# Editing a minibinder against a SnoaL-like protein

Our target is a SnoaL-like domain-containing protein from Actinomycetes.

Target sequence: MSHARISEALRALVFEPEPGLDLQQILDRYYAPDYTHRSDGKTQQRDEFTEMVARIRGEVTEGTVTVLDEIRSGDTYAERHTFHITLKDGSTQHREVTIFGTFTEDGRFRHLSETGFSIDPDETGYTIGE

Starting binder: MREELRRLSDEELYDRLSKLARERGSSSEMFALIRGAKRFFRDRAEDDPEASEELRNILIAAIAMLQNGEEIDEAEFAAAFLEVFERAR

Modelled complex:
């Protein structure tokens, strides 16, 4: 069964957007209408998540995501990745993130729950299953 | 000179333009286009070498202008980027 990948959704939304597609078109490709996003102990409804993504898109000038681990079992999905972004003022963020979530029947995300932390710029992470 | 820029890899070109654009305070739309060029080079360049070369030339022209302290018309550069992306679809 085909399903969304968190890294590809992030590339489409922020890191490597397809020119000419608007934010709602991209969101509808990867996220369910009733999507919820949990981060830092808080849960956002889809409209709140959309507003957050829009703000990030307005601040990021460059970024990459690198998948470290990816596991799927039934409709449950997990991905661990690092990302690096550069903001308009030239400052950078480097983070390692672990995400668990579930899919709808059509392969879009219904819920994602993430936990992450800042890492040093030179840190590449550790791939567990390889 | 533009000849030296033509020796740069695709990655070196968009990285250089992003840095110059940050120094000049370019719009979010321009940064999104530069990131879109990155996507094109990764996903489509082997299949469309003419479009790849056009994108490289657009990046090179923008870099050359900004390095000379010239202003660029972001709307005109956006139109050029989008025309290549639309034609290459």
């Amino acid at each position: 069964m085909s399903h969304a990948r968190i890294s590809e959704a992030l590339r489409a939304l922020v890191f490597e957007p397809e020119p000419g597609l608007d934010l709602q078109q991209i969101l509808d490709r990867y996220y369910a209408p009733d999507y919820t996003h949990r981060s830092d102990g808080k849960t956002q409804q889809r409209d709140e998540f959309t507003e957050m993504v829009a703000r990030i898109r307005g601040e990021v000038t460059e970024g990459t995501v690198t998948v470290l681990d990816e596991i799927r079992s039934g409709d449950t999905y997990a991905e661990r990745h690092t990302f690096h972004i550069t903001l308009k003022d030239g400052s950078t963020q480097h983070r390692e993130v672990t995400i668990f979530g579930t899919f709808t029947e059509d392969g879009r995300f219904r819920h994602l729950s993430e936990t992450g932390f800042s890492i040093d710029p030179d840190e590449t992470g550790y791939t567990i299953g390889e | 000179m533009r000849e030296e820029l033509r020796r740069l890899s695709d990655e070196e070109l968009y990285d250089r333009l992003s840095k110059l654009a940050r120094e000049r305070g370019s719009s979010s739309e321009m940064f999104a286009l530069i990131r879109g060029a990155k996507r094109f080079f990764r996903d489509r360049a082997e299949d469309d070498p003419e479009a790849s070369e056009e994108l490289r030339n657009i990046l090179i022209a923008a870099i050359a202008m900004l390095q000379n302290g010239e202003e660029i018309d972001e709307a005109e550069f956006a139109a050029a980027f989008l025309e290549v992306f639309e034609r290459a679809r």

Every structure here is computed, and every verdict on binding is a prediction from a modeled interface, not a measurement.

## S26Y, R35V and F85I

We begin with three binder edits. S26, in a loop, grazes target K88, and F85, on helix 5, rests on target P19. R35, on helix 3, hydrogen-bonds to the target backbone at V14 and V60 and lies against F15 and T61.

Introducing these edits sharply decreases predicted affinity, leaving no reliable pose. Valine cannot make arginine's side-chain hydrogen bonds, a plausible cause, though the other edits may contribute. The starting design remains our incumbent.

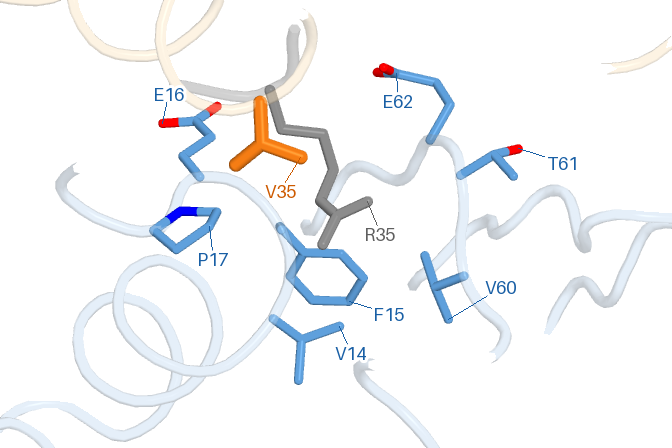
R35V overlaid on the earlier pose near V14, F15, V60 and T61, with the old side chain gray, the new one orange and target residues blue. Throughout, dashed lines are the polar contacts of just the one model drawn; a bond that most other predictions lack is treated as absent in the text.

## R22K

Binder R22, on helix 2, hydrogen-bonds to target T61 and leans on T61, T86 and K88.

R22K likely disfavors complex formation, and strongly: no convincing complex emerges, so we keep arginine. Lysine preserves the charge, which suggests that arginine's reach and flat, hydrogen-bonding tip are what matter.

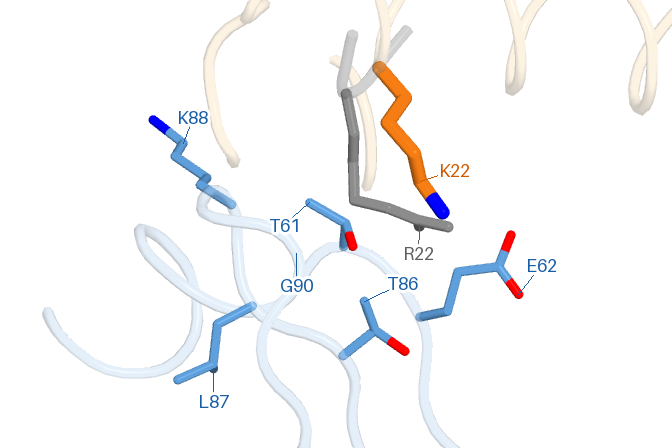
R22K beside target T61, T86 and K88.

## A32Q, R35H and F85Y

Binder A32, on helix 3, brushes target P17. It changes along with R35, which grips the target backbone, and F85, which meets target P19.

What this variant does to predicted binding is reduce it severely, with no dependable pose. Histidine may be too short to replace R35, but we cannot separate the edits, and none is kept.

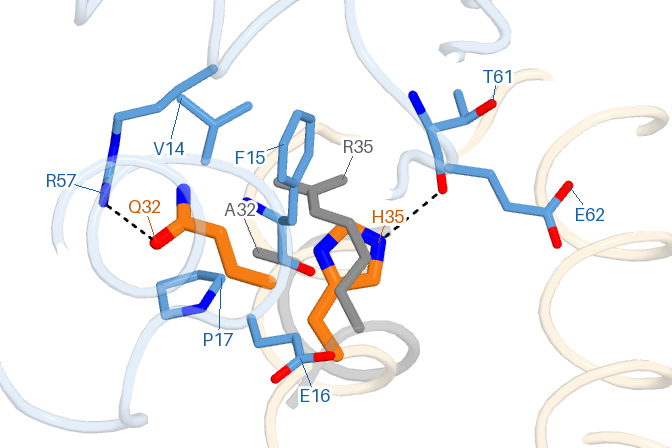
R35H and A32Q near target V14, F15, P17 and T61.

## S26L, A45G and L82N

On the binder, S26 skims target K88, A45 on helix 3 has no lasting contact, and L82 on helix 5 sits against target P19.

Introducing this trio greatly lowers predicted affinity, and the incumbent stays. The pose is uncertain, so we can only infer that asparagine makes a poorer partner for proline, or that glycine loosens the helix.

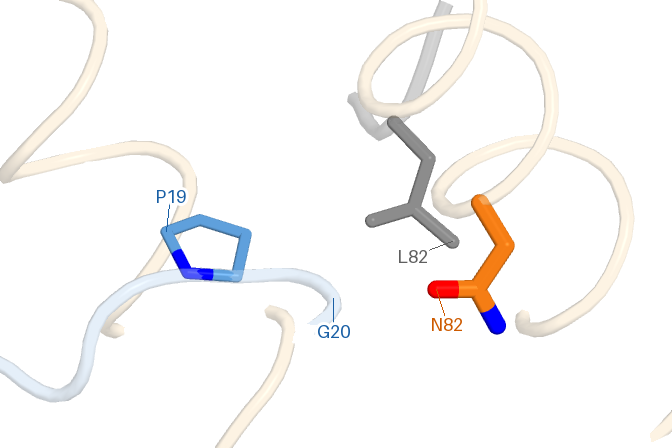
L82N beside target P19 and G20.

## F31Y, K38R and L82M

Binder F31, on helix 3, lies against target T61 and K88. K38, farther along, forms salt bridges with target E16 and E62 and hydrogen-bonds to the G63 backbone. L82 touches target P19.

These edits likely disfavor complex formation heavily, and we discard them. All look conservative, and without a trustworthy pose we cannot tell which does the damage.

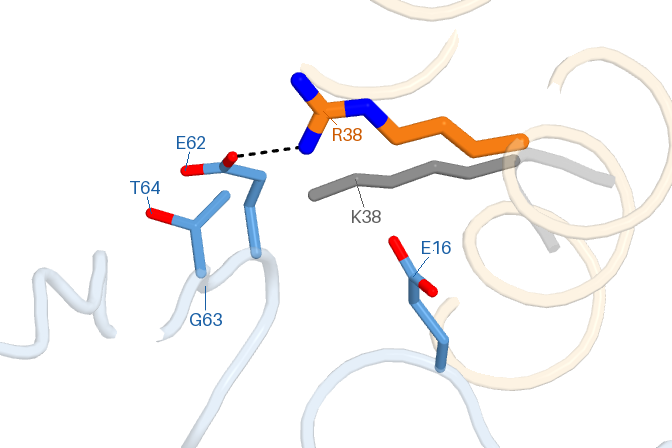
K38R near target E16, E62 and G63.

## R35M, K38R and R39Y

All three sit on binder helix 3. R35 holds the target backbone, K38 pairs with target E16 and E62, and R39 contacts target E16 and E18, hydrogen-bonding to the E16 backbone.

The predicted effect on binding is a steep fall, with no settled pose, so the incumbent stands. Methionine is long but cannot donate side-chain hydrogen bonds. Suspicion again falls on losing R35, although no variant tests that alone.

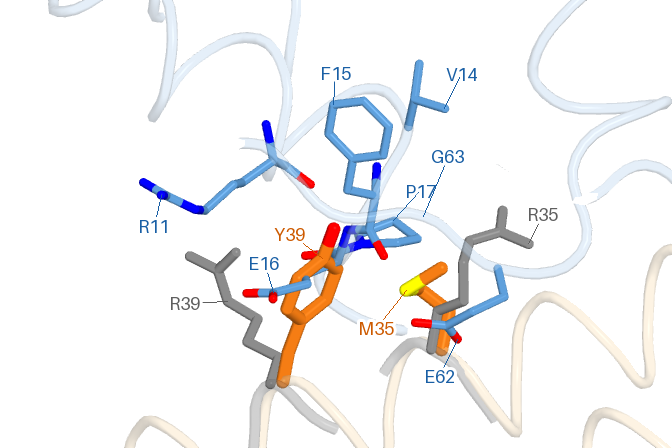
R35M and R39Y overlaid on the earlier pose near target V14, F15, E16 and P17.

## S18P, S27K and G36M

These binder residues make only glancing contacts: S18 on helix 2 with target T61 and E62, loop residue S27 with target K88, and G36 on helix 3 with target P17 and P19.

Introducing the edits drastically decreases predicted affinity, and we drop them. No credible pose remains. Proline could disrupt helix 2, lysine could repel target K88, and methionine could crowd the target's prolines.

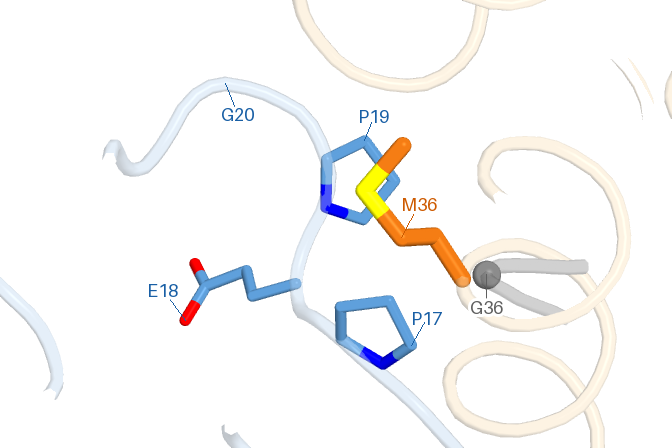
G36M overlaid on the earlier pose beside target P17 and P19.

## M1H, S28D and R39Y

Binder M1 has no regular target contact. On helix 3, S28 rests on target G58, and R39 meets target E16 and E18.

This combination likely disfavors complex formation, plainly enough that the incumbent stays. H1 remains uninvolved, D28 forms a salt bridge with target K88, and Y39 covers target E16, E18 and P19, hydrogen-bonding to E18. Binder R22 gains a bridge to target E62, but K38 loses its own, while binder R35 and L82 slip off target T61 and P19. Those losses may outweigh the gains.

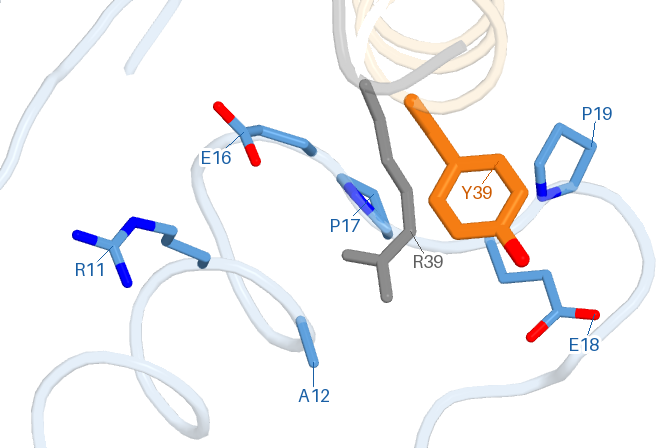
R39Y beside target E16, E18 and P19.

## F31S, R39E and R42E

On binder helix 3, F31 contacts target T61 and K88, and R39 contacts target E16 and E18. R42 forms a salt bridge with target E16, though it lies near the positive target R11.

What this variant does to predicted binding is cut it sharply, leaving no reliable pose, so we set it aside. The new glutamates probably repel the acidic target loop, while serine gives up the ring's packing surface.

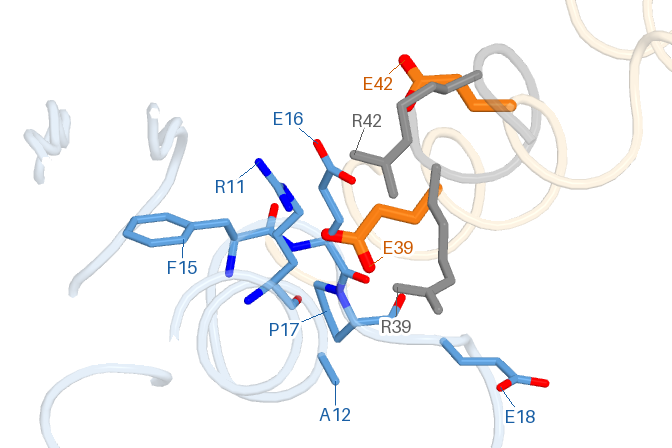
R39E and R42E overlaid on the earlier pose near target R11, E16 and E18.

## A32L, K38R and R39Y

Binder A32 only grazes target P17, K38 bridges to target E16 and E62, and R39 lies along target E16 and E18.

Introducing these edits increases predicted affinity, giving us a new incumbent. L32 packs against target P17 and R57. Y39 spans target E16 through P19 and hydrogen-bonds to E18, while R38 keeps touching E16 and the G63 backbone without the salt bridges. Binder R35 adds a hydrogen bond to the target R57 backbone, and binder Y14 and F81 meet target E62 and P19, respectively.

Broader nonpolar contact with the prolines may explain the gain. K38R and R39Y also appeared in losing variants, so the credit goes to the combination.

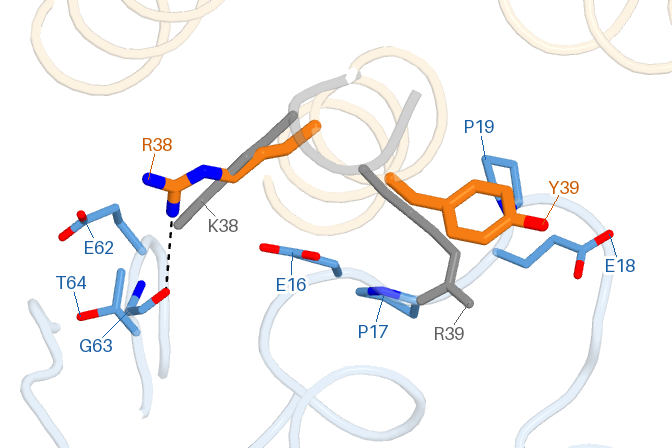
R39Y and K38R near target E16 through P19, E62 and G63.

## D15Q, D43E and A78S

Binder D15, on helix 2, sits close to target E62, acid against acid. D43 on helix 3 and A78 on helix 5 have no persistent target contacts.

These edits likely favor complex formation, and all enter the incumbent. Q15 hydrogen-bonds to target E62 and rests against it, and binder R38 gains a salt bridge there. Relieving repulsion is the likeliest explanation, though D15Q is not isolated: S78 makes no steady contact, and E43 actually brings negative charge near target E16. Some packing on target R57, T61 and P19 is lost.

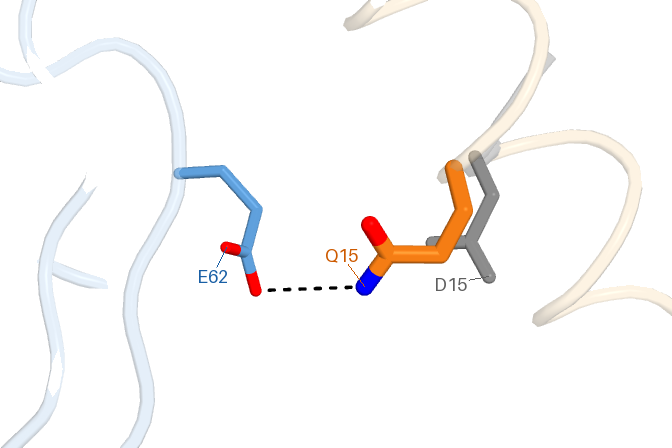
D15Q beside target E62.

## Y39W

Binder Y39 lies across the target loop from E16 to P19.

What Y39W does to predicted binding is essentially nothing, so tyrosine stays. Tryptophan covers the same stretch, suggesting that either aromatic ring suits this surface and extra size adds little.

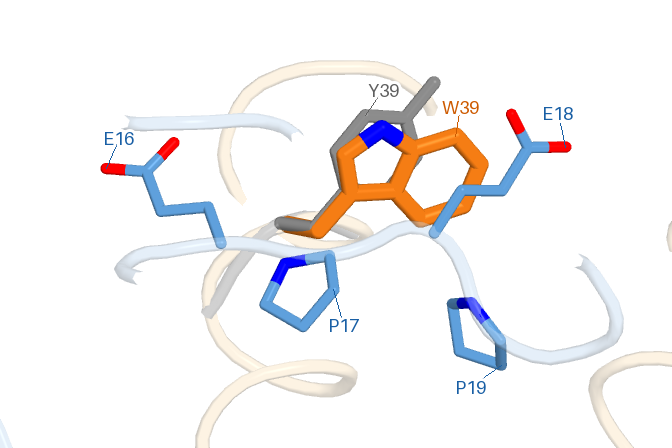
Y39W beside target E16 through P19.

## Y14L, R22F and Y39D

On binder helix 2, Y14 leans on target E62, while R22 hydrogen-bonds to target T61 and touches T86. Y39 covers the target's E16 to P19 loop.

Introducing these edits greatly decreases predicted affinity, with no convincing pose, and none survives. R22F removes an arginine that even lysine could not replace, and Y39D points an acid at acids. Either could be enough.

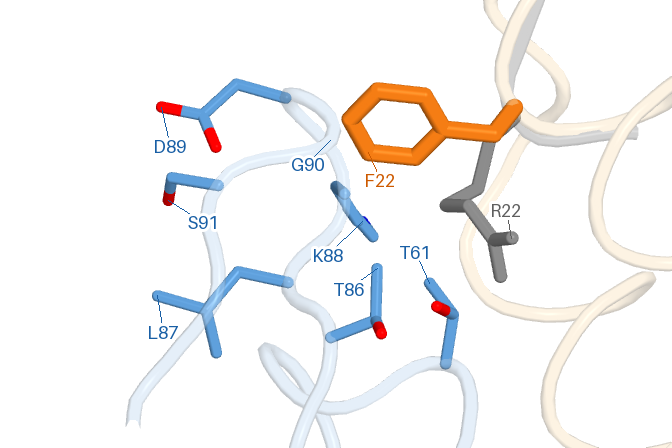
R22F overlaid on the earlier pose near target T61, T86 and K88.

## Y14R

Now binder Y14, which rests against target E62, changes alone.

Y14R likely favors complex formation, and this variant becomes the incumbent. R14 forms a salt bridge with target E62, binder S18 hydrogen-bonds to the same glutamate, and binder R35 settles against target V60. Binder Q15, Y39 and R42 lose some packing. The gain belongs to this edit, probably because a positive charge suits the glutamate better than a ring.

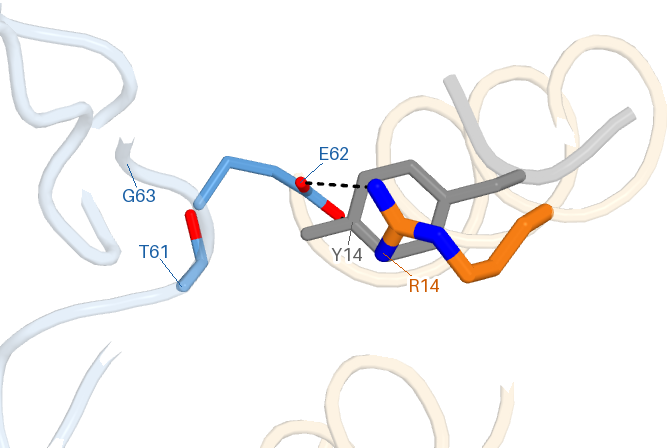
Y14R near target T61, E62 and G63.

## A79S

Binder A79, on helix 5, has no lasting contact with the target.

The predicted effect of A79S on binding is negligible, and we keep alanine. Serine finds no partner either, as we might expect away from the interface.

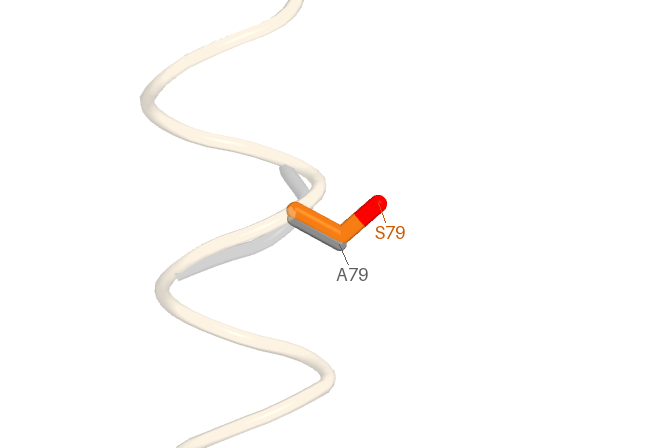
A79S, with no target residue close enough to draw.

## G36V

Binder G36, on helix 3, lightly brushes target P17 and P19.

Introducing G36V decreases predicted affinity, so glycine stays. Valine does pack against both prolines, and binder Y39 regains target P19. But hydrogen bonds from binder Q15 to target E62 and from binder Y39 to target E18 disappear, as does R35's packing on target V60. The added bulk seems to nudge the partners out of register.

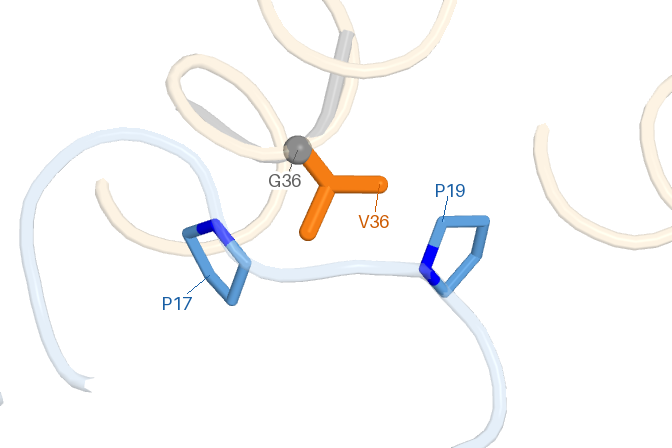
G36V beside target P17 and P19.

## What this target wants from a binder

The best design carries Y14R, D15Q, A32L, K38R, R39Y, D43E and A78S. It is predicted to bind far better than the start, with a confidently modeled interface.

Final binder: MREELRRLSDEELRQRLSKLARERGSSSEMFLLIRGARYFFRERAEDDPEASEELRNILIAAIAMLQNGEEIDEAEFSAAFLEVFERAR

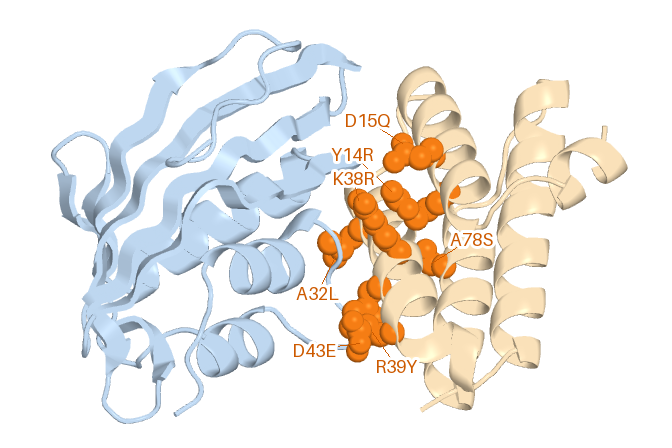
The final complex, with the target pale blue, the binder pale orange and side chains changed from the start as orange spheres.

The predictions favor keeping binder R22 against target T61 and T86, and binder R35 against the target backbone at V14, R57 and V60. The evidence is direct for R22 and rests on combined edits for R35. Around target E62, they favor positive or neutral polar partners, here binder R14, Q15 and S18.

Along the target's E16 to P19 loop, they favor an aromatic ring at binder position 39, leucine at 32 against P17, and little bulk at 36. Binder R38 rests on target E16, while binder R42, R44 and R89 supply salt bridges to the loop's glutamates. Binder F31, on target T61 and K88, and F85, on target P19, also seem worth keeping, though neither is tested alone.

The predictions argue against acids facing the target's glutamates at binder positions 15, 39 and 42, against replacing R22 or R35, and against adding packing at the cost of existing hydrogen bonds.